# Reshaping a nanobody against a CarD C-terminal domain-containing protein

The target is a CarD C-terminal domain-containing protein from Gammaproteobacteria, possibly just one domain of it, and the binder is a 123-residue nanobody. Every structure and outcome here is a computed prediction, untested by experiment.

Target sequence: MSAKEAREIINHLKKWQGKLSGKWKVRATANQATIDKGDPFGYAELVKGLSVMQEQITLSATDRKHLNHGIEFLCEELADALGKTHDRVRQIIDKATASQPTVA

Starting design: EVQLVESGGGLVQPGRSLTLSCAASGFPISTAEVGWYRQAPGKQRELVAAIQDGDIKYADSVKGRFTISRDNAKNSIYLQMNSLRPEDTALYYCAIIEYRYGGGLVSMLRAYWGQGTQVTVSS

Predicted starting complex, target first:
């Protein structure tokens, strides 16, 4: 992907506030379909949604597997596109998913 | 107001059993996901067992030893812990996860947590 697309994906991680399904099987099926499609924006939504959910509850083994896979995918794609190390990109992803704008 | 009160923790020897109870008030547990979680010192909180719409999940480390159940009439959630090991030592929390239904979607609305009950398994 291009450096421009990589920056757009990072911005999407920061700003996306959609909700994943609360139902175990529905969420697992949808997240697996996202992985199978290979769309980086879909991966960003998956990673953001599970990271936010992890702040409220402990993720299941399946959810953790999907989250780890999404993080690995984004690390590889963003590191290549931005010319950065995996460790540096991982820090960028962690910051982007932990940053939530204050709303009035 | 929603309150969750855990009880039944204590100090026990390895191989023994305990039953944890969680009394819920202010929220009917029959309409929610319910579960038991635990946190050992220096570790992250982890799922032990949960019930969602009649489906039950267990952490691999407790399968065959622990059994979750609920009593909707008493609005209570239970965890039967058999064959306890030192690795089961933790602060055990019950949780209720409320869902929002809308437009054919089900999303998590909020989680309620108890204060926890300590289980210590030591020789």

Numbering runs sequentially along each chain and follows no antibody scheme. The starting design gathers around target Trp24. Glu33 of CDR1 hydrogen-bonds to it, while Ala50, Gln52, Asp55 and Lys57 of CDR2 lie against it. Binder Gln52 also hydrogen-bonds to the target backbone at Gly22 and Trp24, and binder Asp53 forms a salt bridge with target Lys23. From CDR3, Ile97 meets target Ile57 and Tyr99 rests on target Gly22.

Each variant is built on the best design so far, the template, and compared with it.

## 1. K57W and S107L

The binder bearing K57W and S107L is predicted to underperform the template. Binder Lys57 leans on target Trp24, while binder Ser107 only grazes target Lys19. The variant cannot be placed reliably, so crowding by the new indole beside Trp24 is only a guess.

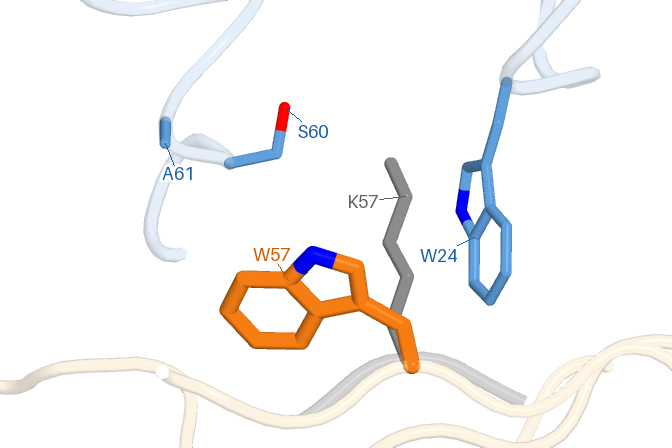
K57W laid onto the template's pose near target Trp24, Ser60 and Ala61, with the old side chain gray, the new one orange and target residues blue. The close-ups each come from a single predicted structure, whose polar contacts are dashed; the text follows the consensus of the predictions, so the two can differ.

## 2. E33D and V106F

If E33D and V106F are made, binding is likely to be poorer. Aspartate keeps the charge of binder Glu33 but may be too short to hydrogen-bond to target Trp24. Phenylalanine adds bulk where binder Val106 skims target Leu20, Ser21 and Gly22. No dependable pose emerges, and either swap could be responsible.

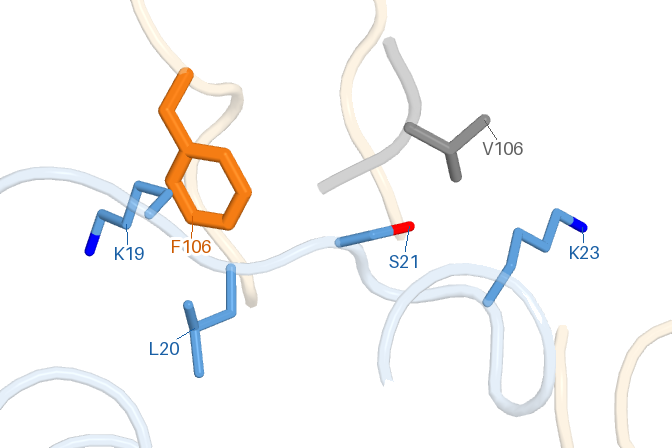
V106F laid onto the template's pose beside target Lys19, Leu20, Ser21 and Lys23.

## 3. Q52Y and R110K

In the prediction, Q52Y and R110K render the binder less sticky toward the target. The amide of binder Gln52 bonds to the target backbone at Gly22 and Trp24, a geometry tyrosine probably cannot copy. Binder Arg110 has no lasting contact, which makes position 52 the likelier cause, though the variant's placement is uncertain.

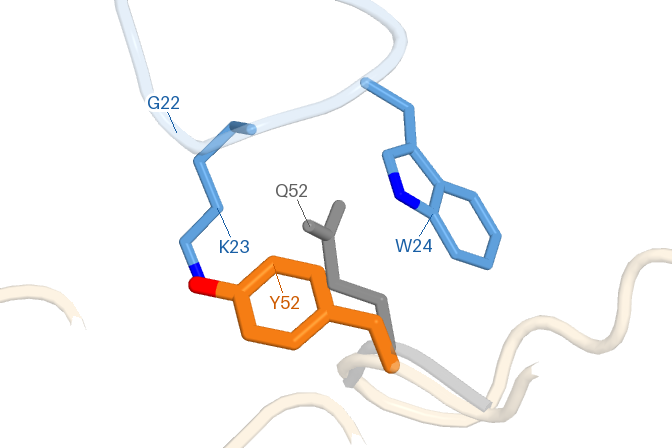
Q52Y laid onto the template's pose beside target Gly22, Lys23 and Trp24.

## 4. D53Q and Y99H

Against the target, the variant with D53Q and Y99H is computed to perform worse than the template. Glutamine lacks the charge that pairs binder Asp53 with target Lys23, and histidine offers target Gly22 a smaller ring than binder Tyr99 does. Both could matter, but there is no trustworthy pose to inspect. The starting design remains the template.

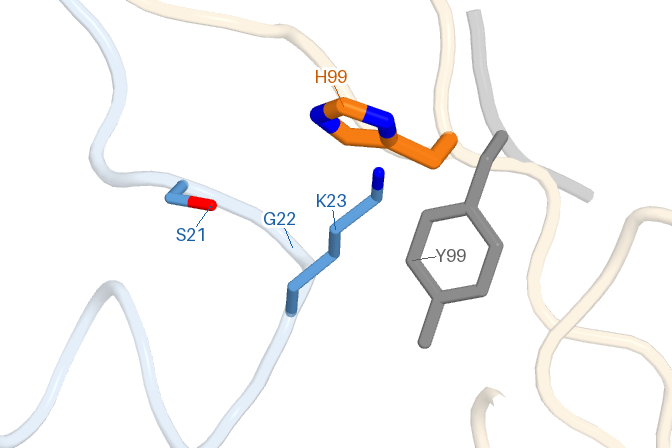
Y99H with target Ser21, Gly22 and Lys23.

## 5. Y99W and V106T

The binder is altered by Y99W and V106T, and its predicted grip tightens. Binder Trp99 keeps the contact with target Gly22 and also reaches target Met53, whose flexible, nonpolar side chain suits a broad indole. Binder Thr106 now brushes target Val52, Gln56 and Ser99, and binder Asp53 settles against target Lys23. The larger ring is a plausible cause, although the swaps are not separated. Both pass into the new template.

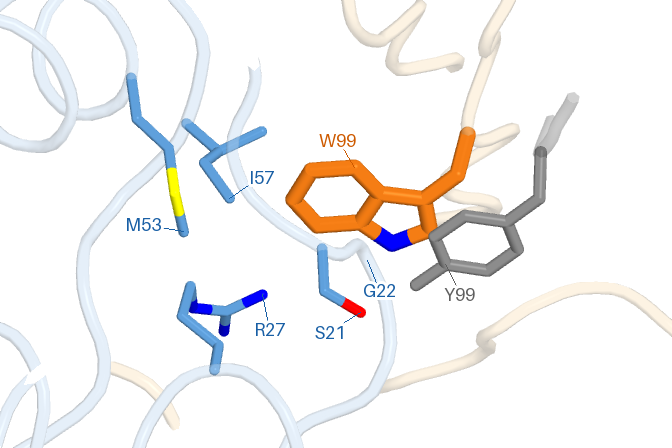
Y99W with target Ser21, Gly22, Arg27, Met53 and Ile57.

## 6. K57M and Y101E

If the binder takes on K57M and Y101E, its engagement with the target will likely be enhanced. Binder Met57 still lies on target Trp24 and, along with framework Leu47, gains contact with target Ser60. Methionine offers a long chain without lysine's charge, which may sit more comfortably beside an indole.

There are losses too. Binder Glu101 only grazes target Lys19, where Tyr101 makes a backbone hydrogen bond, and binder Asp53 loses its packing against target Lys23 while keeping the salt bridge. Both swaps are carried forward.

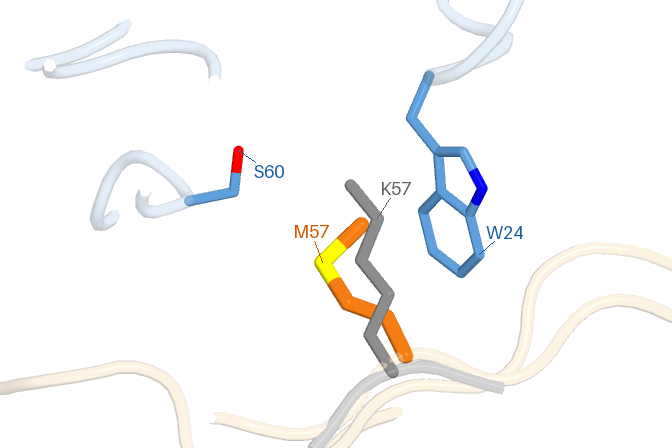
K57M with target Trp24 and Ser60.

## 7. D53Q and I97M

The binder bearing D53Q and I97M is predicted to fall far short of the template. Binder position 53 again loses the charge that pairs with target Lys23, and a flexible methionine replaces the branched Ile97 that meets target Ile57. No reliable pose results. D53Q has now featured in two setbacks, suggesting that the salt bridge matters, though each time it has a companion swap.

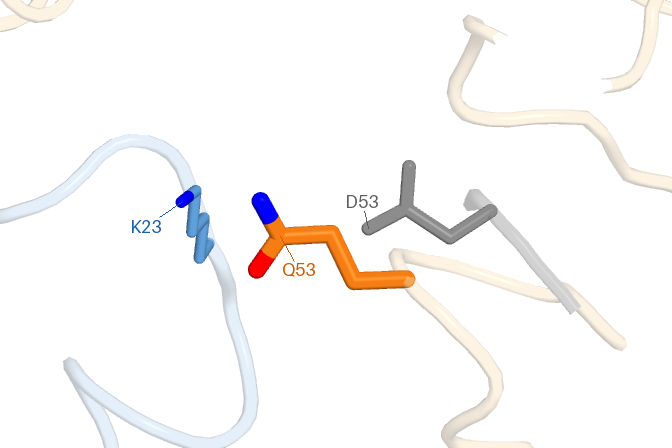
D53Q with target Lys23.

## 8. W99S and E101Q

With W99S and E101Q made, binding is expected to be poorer. Binder Trp99 spans target Gly22, Met53 and Ile57 in the template, whereas serine holds on to none of them. Binder Gln101 gives up a faint contact with target Lys19. Elsewhere, binder Asp55, Met108 and Leu109 lose their packing against target Trp24, Met53 and Gln56 respectively, so the indole may help seat the surrounding loops.

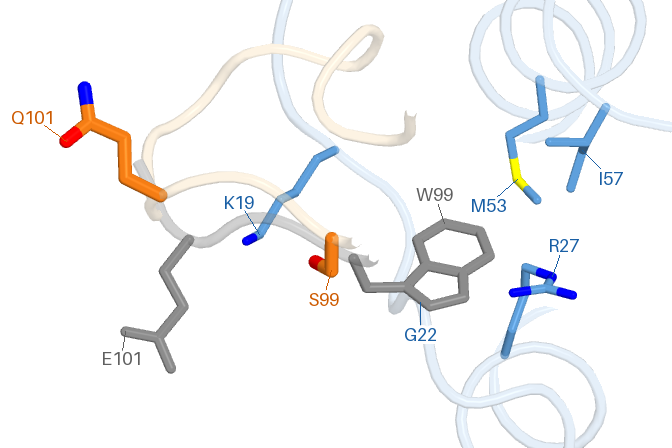
W99S and E101Q with target Lys19, Gly22, Arg27, Met53 and Ile57.

## 9. T106V and M108G

As modelled, T106V and M108G leave the binder less sticky toward the target. Binder Met108 lies against target Lys19 and Met53, and glycine has no side chain to do that job. Binder Val106 picks up target Val52 and Thr102, but binder Trp99 slips off target Ile57. The valine's new contacts apparently cannot make up for the lost nonpolar packing.

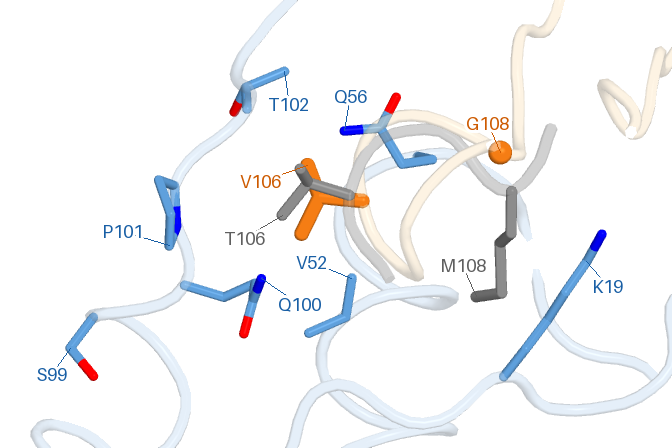
T106V and M108G with target residues including Lys19, Val52, Gln56 and Thr102.

## 10. Q52V and M108D

Against the target, the variant with Q52V and M108D is predicted to perform far worse than the template. It also docks differently. Binder Val52, whose side chain cannot hydrogen-bond, leaves target Gly22 through Trp24 for target Lys25, Val26 and Thr29. Binder Asp108 abandons target Lys19 and Met53 and pairs with target Lys65. A new salt bridge seems poor compensation for losing the original contacts at both positions.

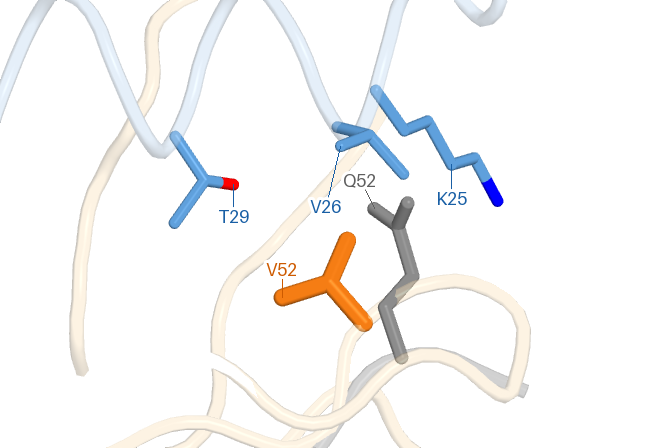
Q52V, with the template laid onto the new pose, beside target Lys25, Val26 and Thr29.

## 11. M57K and W99Y

The binder is altered by M57K and W99Y, restoring two starting residues, and its computed grip loosens. Binder Lys57 keeps target Trp24 but loses target Ser60, while binder Tyr99 keeps target Gly22 but loses target Met53 and Ile57. Binder Thr106 gains a backbone hydrogen bond to target Gln56, and binder Leu109 moves against Met53, yet these gains appear insufficient.

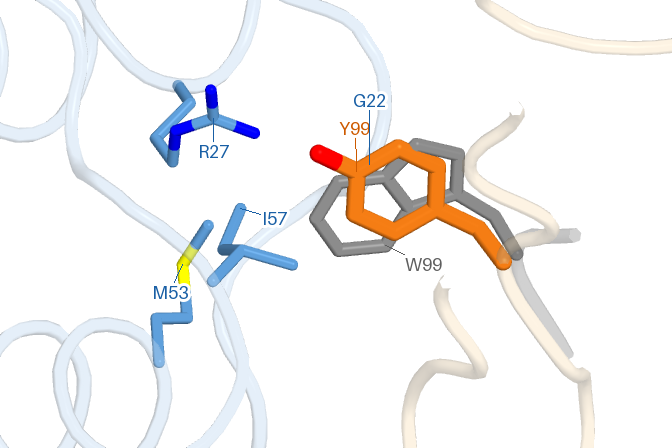
W99Y with target Gly22, Arg27, Met53 and Ile57.

## 12. D55N and G102Y

If the binder takes on D55N and G102Y, its engagement is expected to be severely impaired. In the template, binder Asp55 touches target Trp24 and forms a salt bridge with target Lys25, which neutral asparagine cannot retain. Tyrosine also adds a large ring where binder Gly102 passes target Lys19. With no credible pose, lost charge and a disturbed loop both remain possible causes.

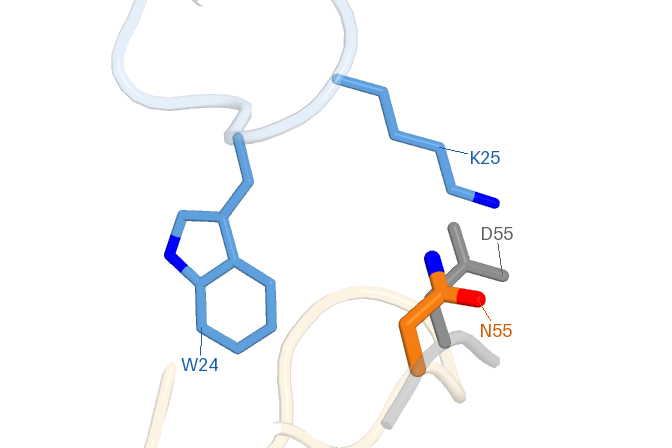
D55N with target Trp24 and Lys25.

## 13. M57K and M108F

The binder bearing M57K and M108F is predicted to underperform the template by a wide margin. Lysine returns a charge to the spot beside target Trp24 and Ser60, and phenylalanine puts a rigid ring where binder Met108 fits against target Lys19 and Met53. The variant has no settled placement. Since M57K also appears in the milder setback of variant 11, the ring may be the greater problem.

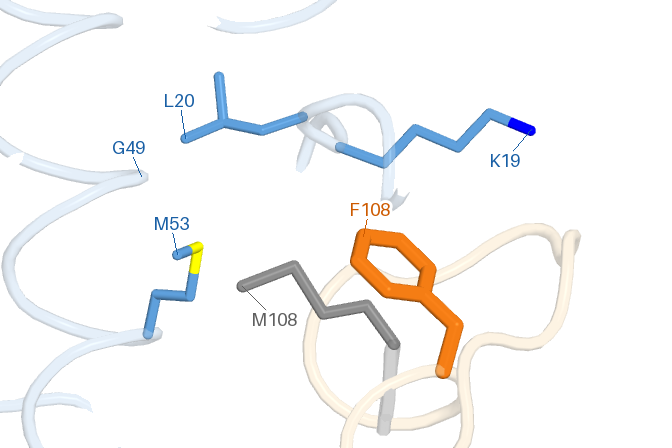
M108F with target Lys19, Leu20, Gly49 and Met53.

## 14. W99Y and T106V

If W99Y and T106V are made, undoing the swaps of variant 5, predicted binding is poorer. Binder Tyr99 again reaches target Gly22 but misses target Met53 and Ile57. Binder Val106 gains a backbone hydrogen bond to target Gln56 and contact with target Gln100. In the framework, Arg45 gains a backbone hydrogen bond to target Thr58, while Leu47 loses target Ser60. Tyrosine's shorter reach is the common thread with variant 11.

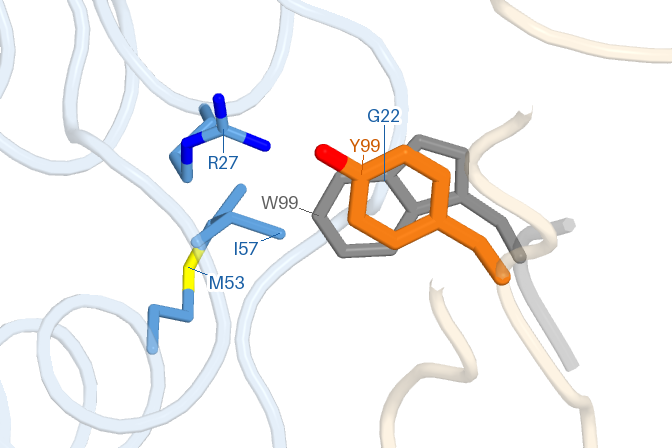
W99Y beside target Gly22, Arg27, Met53 and Ile57.

## 15. G102A and G103L

In the prediction, G102A and G103L render the binder far less sticky toward the target. Both binder glycines merely skim target Lys19, and the variant cannot be placed with confidence, so the contacts do not explain the drop. CDR3 may need backbone angles or tight clearance that glycine allows, which would also fit variant 12.

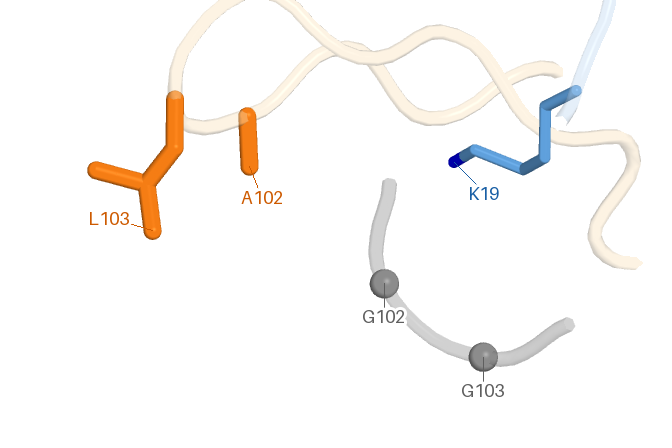
G102A and G103L laid onto the template's pose beside target Lys19.

## 16. I56T and L109A

Against the target, the variant with I56T and L109A is predicted to perform far better than the template. Binder position 56 only grazes target Trp24 before and after. Binder Leu109 rests against target Gln56 and Ile57, whereas Ala109 makes a backbone hydrogen bond to Gln56.

Binder Leu105 gains a backbone hydrogen bond to that same glutamine, binder Met108 reaches target Leu20, and binder Asp55 shifts its packing from target Trp24 to Lys25. Trimming the leucine may let CDR3 settle closer to the helix, though I56T could also contribute. Both swaps are kept.

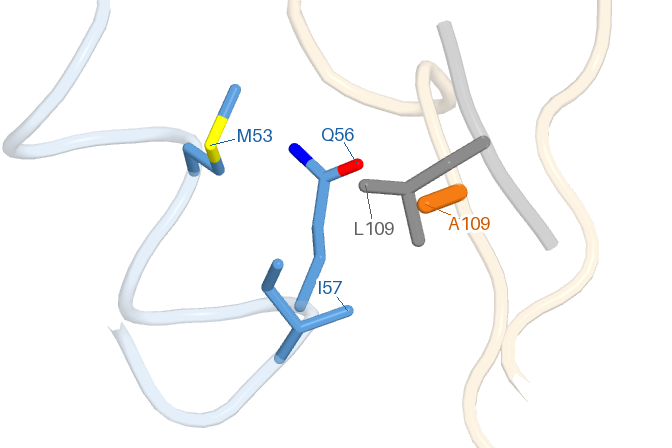
L109A with target Met53, Gln56 and Ile57.

## The resulting design

The best design overall is variant 16, carrying I56T, K57M, Y99W, Y101E, V106T and L109A. It is predicted to bind far better than the starting design, and its interface is modelled with confidence.

Final sequence: EVQLVESGGGLVQPGRSLTLSCAASGFPISTAEVGWYRQAPGKQRELVAAIQDGDTMYADSVKGRFTISRDNAKNSIYLQMNSLRPEDTALYYCAIIEWREGGGLTSMARAYWGQGTQVTVSS

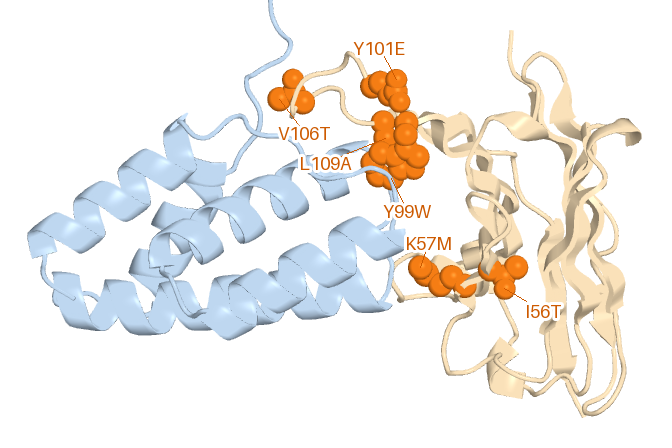
The whole final complex, with the target pale blue, the binder pale orange and the side chains that differ from the start as orange spheres.

## What this target wants from a binder

The predictions favor a binder that surrounds target Trp24 and answers the lysines on either side. Binder Glu33, Ala50, Gln52 and Met57 enclose the tryptophan, with the Gln52 amide bonding to the target backbone. Acidic side chains at binder positions 53 and 55 pair with target Lys23 and Lys25.

Along the neighbouring helix, they favor nonpolar packing combined with backbone hydrogen bonds. Binder Ile97 meets target Ile57, a large indole at 99 spans target Gly22, Met53 and Ile57, and a flexible methionine at 108 covers target Leu20 and Met53. Binder Leu105 lies against target Trp16, Gln17, Lys48 and Val52. With a small residue at 109, binder positions 105, 108 and 109 make backbone hydrogen bonds to target Gln56, while binder Glu101 and Gly103 do likewise with target Lys19. Framework Tyr37 and Arg45 engage target Thr58, and framework Leu47 meets target Ser60.

Because the swaps come in pairs, preferences at single positions remain inferences. With that caution, the predictions argue against neutralizing binder Asp53 or Asp55, shortening Glu33, replacing Gln52, shrinking Trp99, putting glycine, aspartate or phenylalanine at 108, or adding side chains to Gly102 and Gly103.